Student: The target is a DUF6922 domain-containing protein from the Parcubacteria group: MTLPKFLESFLPSYDISKMDLYNPYDKKLIIEAVLNQGTTKEIKWLFKTYSKREIKNVLRNPSRGCWDARVLNFWTKIFGIKIHPIIYEMAILNLNPQPEKWERWFNFLKKRASKETLRRWQKLGLLKTTR

The starting nanobody, numbered sequentially along its chain, is: QLQLVESGGGLVQAGGSLRLSCTASGFPDIMGWFRQGPGKEREFVASILWEVGLTYYADSVKGRFTISRDNAKNTLYLQMNSLKSEDTAVYYCAARRLEKYYYPIESEEGYYWGKGTRVTVSS

Predicted complex (target, then binder):
Amino acid sequence: MTLPKFLESFLPSYDISKMDLYNPYDKKLIIEAVLNQGTTKEIKWLFKTYSKREIKNVLRNPSRGCWDARVLNFWTKIFGIKIHPIIYEMAILNLNPQPEKWERWFNFLKKRASKETLRRWQKLGLLKTTR
Amino acid sequence: QLQLVESGGGLVQAGGSLRLSCTASGFPDIMGWFRQGPGKEREFVASILWEVGLTYYADSVKGRFTISRDNAKNTLYLQMNSLKSEDTAVYYCAARRLEKYYYPIESEEGYYWGKGTRVTVSS
């Protein structure tokens, strides 16, 4: 088997037997899950499986709502990464929804988005219909 | 019980170099160095994630100090170059484990400590 069994408990919503270590989407899921949930053994496996550059690249673009704040702070410091405050804030798991935080993050992204990205967001219902 | 034994401290002239050693009796996840200067609080110097080899340095020592390890001897080193009078301190070897609730790497929480070794930098 290609993926270690411990990933089943780290990624309970996924069928590990169907994941691929080198698929970009699966790689990001695996790296984030192990950095957030792993102990020494799983962390050692992660750094043997992926390069420091690959792990660093995932940390630069943390998935929204996927991170414990202390864990993200720990790893970004060790890798010497600075993340825009809004991106960092939105990466943190939020058990108490804050609409103004979401609006700040979304406005930040809109200022930097391409026309194609904005069109995609419109189709997904992520944009308000304002002027 | 985890035991940490430092050595290598001493008197050195400004601009000189010194190498500290620390031998661990167990297998910590993170090892590092803190120091306490006269009349000051203990402050972070450098750390290494033992199994991975990732290093992290305080800004005040970056470029002058190098942390390293010897896995075979279970020994941590701190190579201190271009020493300044403000580097005068008792240097403590420190070790900790990774935990679900990560304390900041430069904070004192969660570390086990050695007895310290004295470094004096003369002008």
């Amino acid at each position: 088997m290609t993926l270690p069994k411990f990933l089943e408990s780290f990624l309970p919503s996924y069928d590990i037997s169907k994941m691929d270590l080198y698929n970009p989407y699966d790689k990001k899921l695996i790296i984030e899950a192990v950095l957030n949930q792993g102990t020494t053994k799983e962390i050692k496996w992660l750094f043997k499986t992926y390069s420091k550059r690959e792990i660093k690249n995932v940390l630069r673009n943390p998935s929204r709502g996927c991170w414990d704040a202390r864990v993200l702070n720990f790893w970004t410091k060790i890798f010497g990464i600075k993340i825009h405050p809004i991106i960092y804030e939105m990466a943190i798991l939020n058990l108490n929804p804050q609409p103004e935080k979401w609006e700040r993050w979304f406005n930040f992204l809109k200022k930097r988005a391409s026309k194609e990205t904005l069109r995609r967001w419109q189709k997904l219902g992520l944009l308000k219909t304002t002027r | 019980q985890l035991q940490l034994v430092e050595s290598g401290g001493g008197l050195v002239q400004a601009g000189g170099s010194l190498r500290l050693s620390c031998t661990a009796s167990g297998f910590p996840d993170i090892m590092g160095w803190f120091r306490q200067g006269p009349g000051k609080e203990r402050e972070f110097v450098a750390s290494i994630l033992w199994e991975v080899g990732l290093t992290y340095y305080a800004d005040s020592v970056k470029g002058r100090f190098t942390i390293s390890r010897d896995n075979a001897k279970n020994t941590l080193y701190l190579q201190m170059n271009s020493l300044k009078s403000e580097d005068t301190a008792v240097y403590y070897c420190a070790a900790r484990r990774l935990e679900k609730y990560y304390y900041p790497i430069e904070s004192e929480e969660g570390y086990y400590w050695g007895k310290g070794t004295r470094v004096t930098v003369s002008s």

Tutor: All the structures and binding effects here are predicted, and none is measured.

Student: The first trial changes the binder's Glu51 to Ser, Val52 to Ile and Glu106 to Asp. On the target, Glu51 forms a salt bridge with Lys44, Val52 touches Phe47, and Glu106 pairs with Lys77. Does the variant gain or lose affinity?

Tutor: It gains predicted affinity and becomes the template, the best design so far, on which further substitutions are made. Ile52 reaches the target's Trp75 as well as Phe47, Asp106 keeps the salt bridge, and Ser51 only grazes the target's Thr40 and Lys44. Fuller hydrophobic packing may outweigh the lost charge pair, though no single substitution can take the credit.

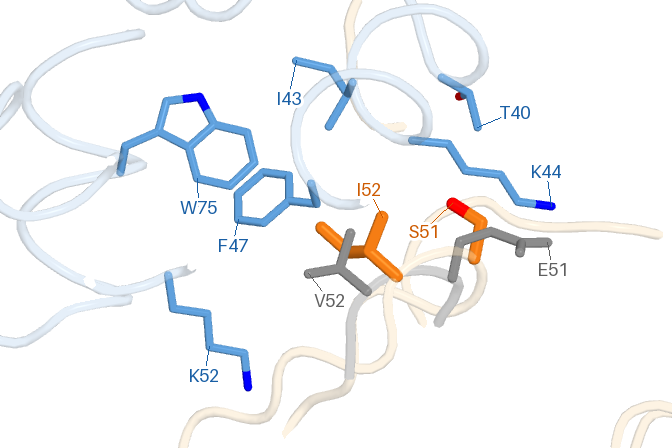
Val52 to Ile and Glu51 to Ser near the target's Lys44, Phe47 and Trp75, with old side chains gray, new ones orange and target residues blue. Here and below, any dashes link polar atoms that lie close in one sampled model; the text follows the consensus of the predictions, so the two can differ.

Student: The binder's Tyr56 rests against the target's Lys77 and Ile78. What affinity change is expected for Tyr56 to Gln?

Tutor: A large decrease. The binder can no longer be placed reliably on the target. A flexible, polar glutamine is probably a poor replacement for a ring that covers an isoleucine and the hydrocarbon part of a lysine.

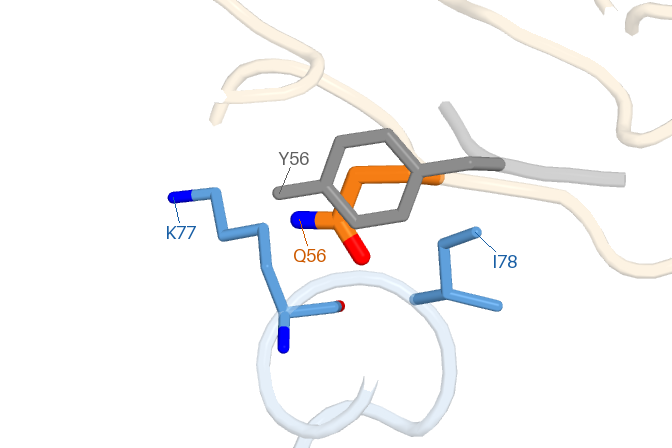
Tyr56 to Gln beside the target's Lys77 and Ile78.

Student: Take Tyr56 to Ala, Tyr103 to Gln and Asp106 to Ser together. Besides the Tyr56 contacts, this involves Tyr103's light touch on the target's Phe74 and Asp106's salt bridge. Is this a weaker or stronger partner?

Tutor: Far weaker, the prediction suggests, with no dependable bound arrangement. Shrinking both side chains that hold the target's Lys77 is a plausible cause, but the three effects cannot be separated.

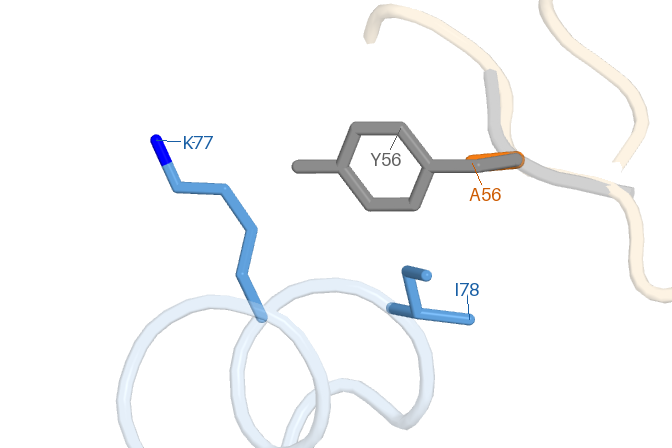
Tyr56 to Ala, overlaid on the template's pose, with the target's Lys77 and Ile78.

Student: Suppose those same residues, facing the target's Lys77, Ile78 and Phe74, change differently: Tyr56 to Phe, Tyr103 to Trp and Asp106 to Pro. Is that an upgrade?

Tutor: No, a major predicted downgrade, and again the binder's placement is uncertain. Keeping a ring at position 56 is not enough in this combination. Proline cannot form the salt bridge and restricts the backbone, while the bulkier tryptophan or the missing hydroxyl at 56 might also contribute.

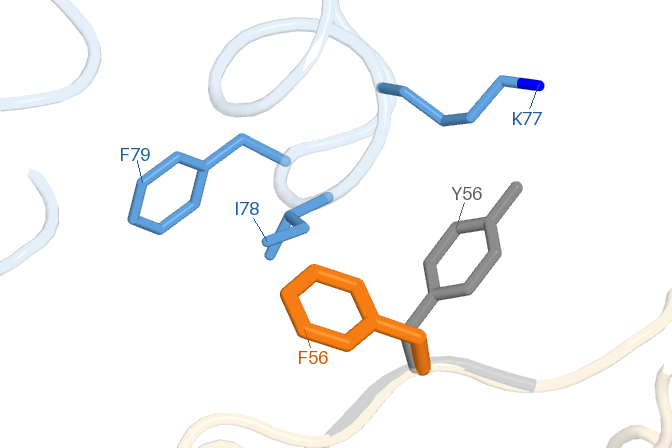
Tyr56 to Phe, overlaid on the template's pose, with the target's Lys77, Ile78 and Phe79.

Student: The binder's Tyr102 lies against the target's Arg70 and Val71. After Tyr102 to Asn, how well does it bind?

Tutor: Probably less well, according to the prediction. The binder shifts, Asn102 meets the target's Phe74 instead, and Tyr56 loses contact with the target's Ile78. The large ring may therefore help set the orientation of the whole binder.

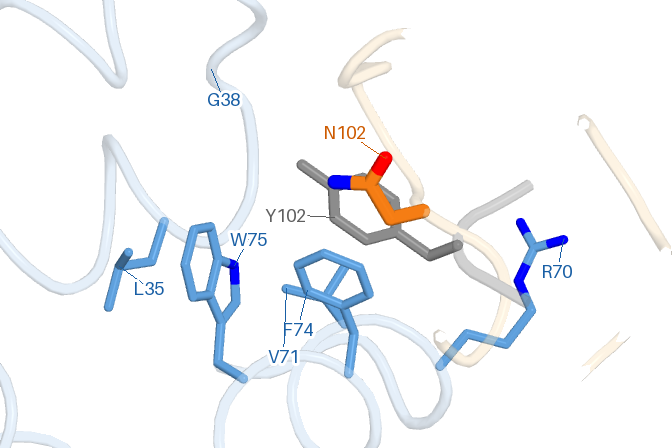
Tyr102 to Asn among the target's Arg70, Val71 and Phe74.

Student: The binder's Leu98 touches the target's Phe74. How would you rate Leu98 to Met?

Tutor: Most likely neutral for predicted binding, so the template keeps leucine. Met98 contacts the target's Ile43 instead, apparently trading one hydrophobic contact for a comparable one.

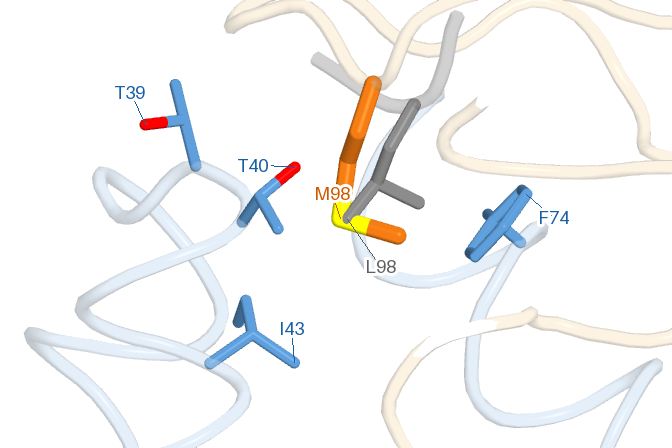
Leu98 to Met near the target's Ile43 and Phe74.

Student: The binder's Arg96 only brushes the target's Phe74. Does Arg96 to Leu gain or lose affinity?

Tutor: It loses a great deal of predicted affinity, and no trustworthy complex emerges. So faint a contact does not explain this. Arg96 sits at the base of the third binding loop and may support its shape.

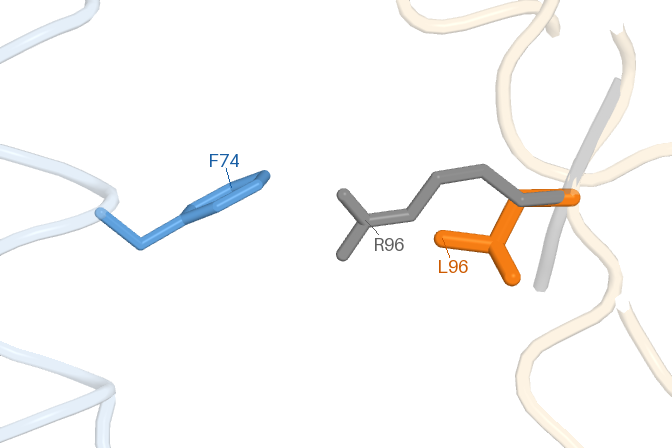
Arg96 to Leu, overlaid on the template's pose, with the target's Phe74.

Student: The binder's Tyr101 hardly reaches the target's Arg70. What is the expected affinity change for Tyr101 to Arg?

Tutor: None to speak of, and the template stays. Arg101 hydrogen-bonds to the target's backbone at Leu35, Asn36 and Gly38 and lies against its Phe74 and Trp75. The binder's Ser51 and Leu98 also pick up the target's Lys44 and Trp75, respectively. The added contacts bring no clear benefit, perhaps because drawing a charged group out of water offsets them.

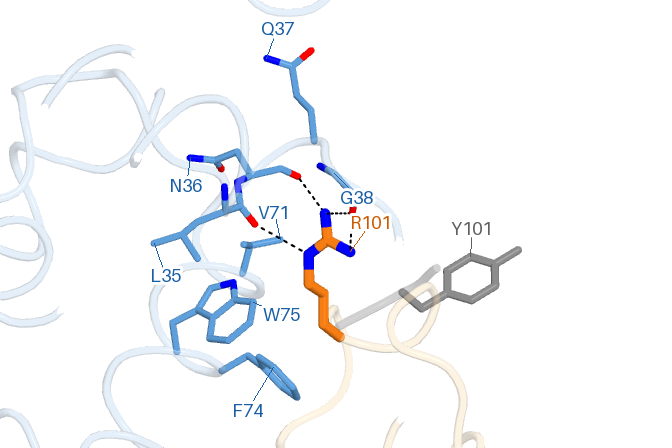
Tyr101 to Arg, with the template overlaid on the new pose, near the target's Leu35, Asn36, Gly38, Phe74 and Trp75.

Student: The binder's Leu54 contacts the target's Phe47, Lys52, Ile78 and Phe79, while Tyr101 skims its Arg70. Do Leu54 to Pro and Tyr101 to Met make a weaker or stronger partner?

Tutor: Weaker, it appears from the model. Pro54 retains only the target's Ile78 and Phe79, and Asp106 no longer packs against its Lys77. Met101 does reach the target's Val71, Phe74 and Trp75, and Tyr102 gains its Asp68. The lost packing may outweigh those gains, though either substitution could be responsible.

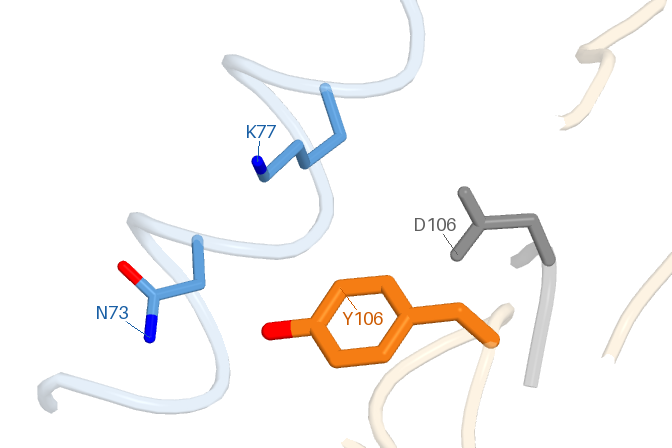
Asp106 to Tyr near the target's Asn73 and Lys77.

Student: Before going on, the order needs correcting. The trial that comes between Tyr101 to Arg and that pair combines Leu98 to Ser with Asp106 to Tyr, on the same template. Leu98 touches the target's Phe74, and Asp106 pairs with its Lys77. Would that be an upgrade?

Tutor: No, a steep predicted downgrade, with no reliable placement of the binder. Giving up a hydrophobic contact and a salt bridge together is a likely reason. The predicted loss from Leu54 to Pro with Tyr101 to Met is milder, and neither pair is carried forward.

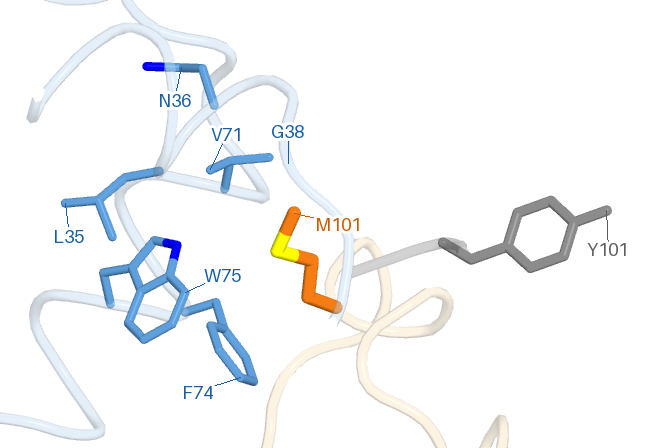
Tyr101 to Met, with the template overlaid on the new pose, near the target's Val71, Phe74 and Trp75.

Student: Return to the binder's Tyr56, against the target's Lys77 and Ile78. After Tyr56 to Val, how well does it bind?

Tutor: Probably less well, as modelled. Val56 keeps the target's Ile78 but misses its Lys77, while Ser51 gains contact with its Lys44. The loss is smaller than with glutamine, which suggests that hydrophobic character does part of the job and tyrosine's reach adds to it.

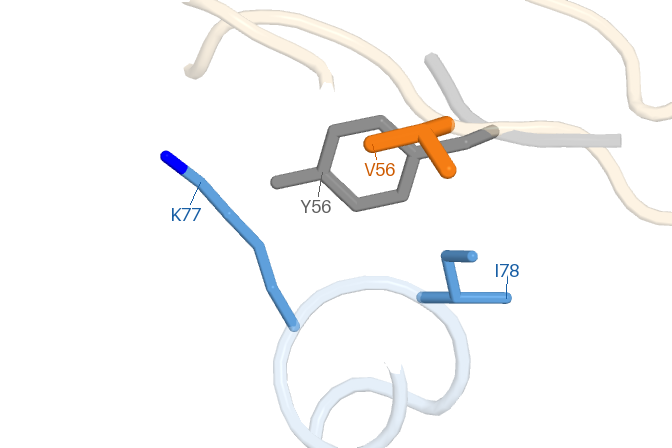
Tyr56 to Val beside the target's Lys77 and Ile78.

Student: The binder's Leu49 meets the target's Phe74, Trp75 and Ile78, and Leu54 meets its Phe47, Lys52, Ile78 and Phe79. Rate Leu49 to Ile with Leu54 to Ile.

Tutor: Most likely beneficial for predicted binding, and this becomes the template. Ile49 keeps the target's Phe74 and Trp75, Ile54 keeps its Phe47 and Phe79, and Ser51 settles against its Lys44. The isoleucines touch fewer residues, so the contacts alone do not explain the gain. Branching near the backbone may suit the binder's strands or fit these aromatic rings better.

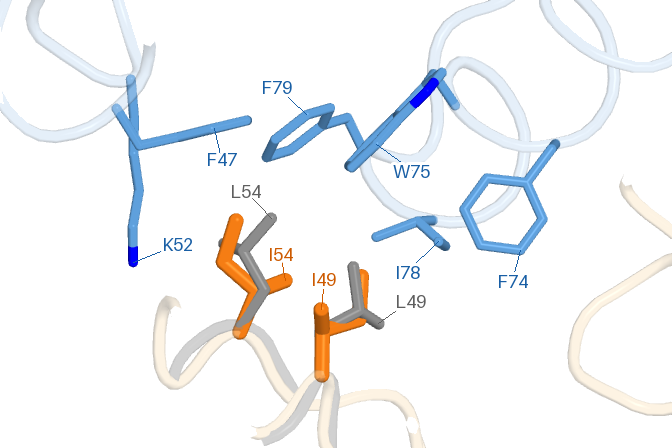
Leu49 to Ile and Leu54 to Ile among the target's Phe47, Phe74, Trp75 and Phe79.

Student: The binder's Pro28 has no lasting contact with the target. Does Pro28 to Thr gain or lose affinity?

Tutor: It gains computed affinity, and Thr28 joins the template. Threonine makes no consistent contact either, so any explanation is indirect. Replacing proline may let the first binding loop settle more favorably.

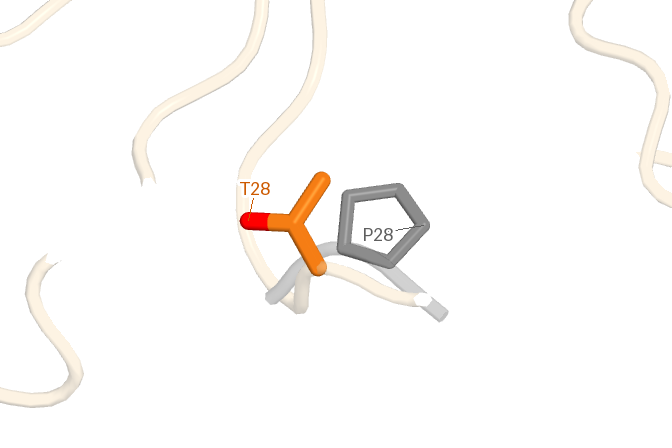
Pro28 to Thr, with no target residue close enough to be drawn.

Student: Next come Ile52 to Met, Lys100 to Asn and Tyr103 to Ile. In this template, Ile52 touches the target's Ile43, Phe47 and Trp75. Lys100 hydrogen-bonds to the target's Gln37 backbone and contacts its Thr39, and Tyr103 grazes its Phe74. What affinity change is expected?

Tutor: A large decrease. Met52 keeps the target's Ile43 and Phe47 but loses Trp75, and Asn100 makes no persistent contact. Ile103 still only grazes the target's Phe74, which the binder's Ile30 now misses. Any of these losses could contribute.

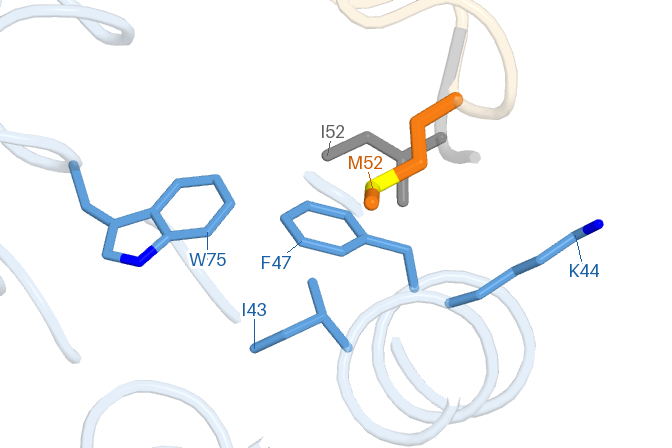
Ile52 to Met near the target's Ile43, Phe47 and Trp75.

Student: Consider Ile52 to Val, Lys100 to Asn and Tyr101 to Ile. Ile52 and Lys100 start with those same contacts, while Tyr101 now lies against the target's Thr39, Ile43, Phe74 and Trp75. Is the variant weaker or stronger?

Tutor: Much weaker, the prediction indicates. Val52 loses the target's Trp75, Asn100 disengages, and Ile101 touches only the target's Val71 and Phe74. Tyr102 gains the target's Asp68, but Asp29 and Ile49 lose their packing against its Thr40 and Phe74, respectively. Together, the smaller side chains probably cover this surface less fully.

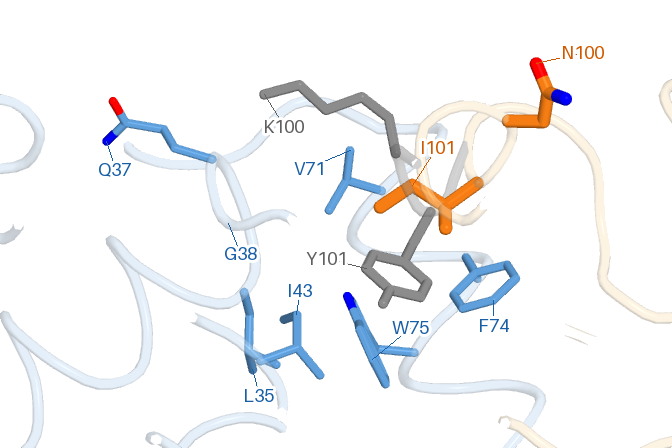
Tyr101 to Ile and Lys100 to Asn near the target's Gln37, Val71, Phe74 and Trp75.

Student: Suppose Lys100 stays, with only Ile52 to Met and Tyr103 to Ile. Ile52 again starts against the target's Ile43, Phe47 and Trp75, and Tyr103 at the edge of its Phe74. Is that an upgrade?

Tutor: No, a large predicted downgrade, so the template stands. Met52 again misses the target's Trp75, and Ile103 just brushes its Phe74. This pair is therefore damaging even with Lys100 intact. Methionine may fit less snugly than isoleucine, or Tyr103 may support its own loop.

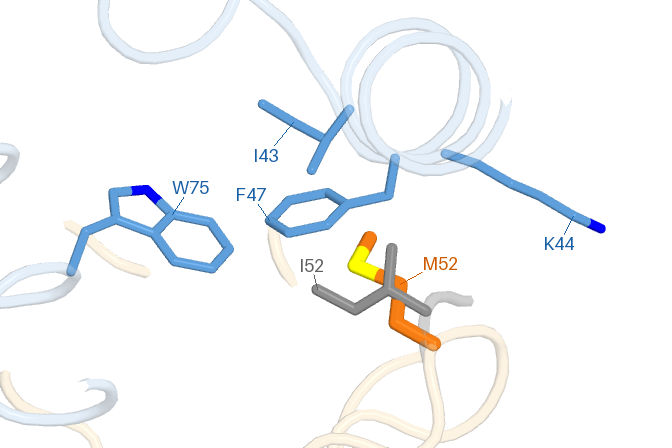
Ile52 to Met beside the target's Ile43, Lys44, Phe47 and Trp75.

Student: Which design is best overall?

Tutor: The one carrying Pro28 to Thr, Leu49 to Ile, Glu51 to Ser, Val52 to Ile, Leu54 to Ile and Glu106 to Asp. Its predicted binding is far better than the starting nanobody's, with moderate confidence in the modelled interface. Its sequence is: QLQLVESGGGLVQAGGSLRLSCTASGFTDIMGWFRQGPGKEREFVASIIWSIGITYYADSVKGRFTISRDNAKNTLYLQMNSLKSEDTAVYYCAARRLEKYYYPIDSEEGYYWGKGTRVTVSS

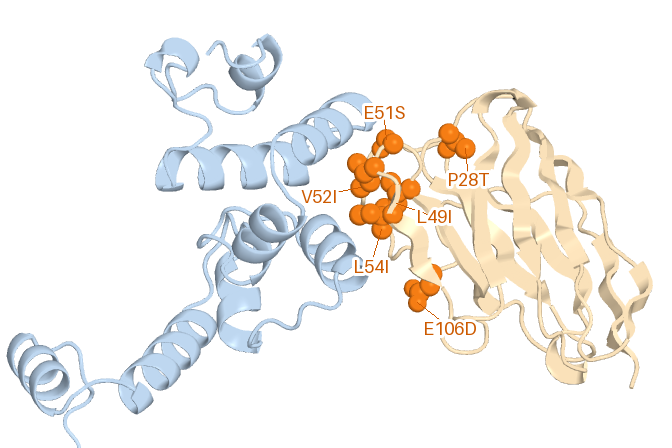
The whole final complex, with the target pale blue, the binder pale orange and side chains that differ from the start as orange spheres.

Student: What does this target want from a binder?

Tutor: The predictions favor hydrophobic coverage of the target's helical residues Ile43, Phe47, Phe74, Trp75, Ile78 and Phe79. The binder supplies it through isoleucines at 30, 49, 52, 54 and 105, along with Tyr101. They also favor Tyr56 over the target's Lys77 and Ile78, an acidic residue at 106 paired with that lysine, and Tyr102 against the target's Arg70 and Val71. A salt bridge from binder position 51 appears dispensable, while Thr28 and Arg96 are preferred despite little or no contact.

Methionine at 98 and arginine at 101 are each tolerated in an earlier template, without predicted gain. The predictions argue against trading Tyr56 or Tyr102 for smaller, nonaromatic residues, or Arg96 for leucine. With less certainty, because the substitutions come in groups, they also discourage proline at 54, losing the charge at 106, and replacing Ile52 or Tyr103.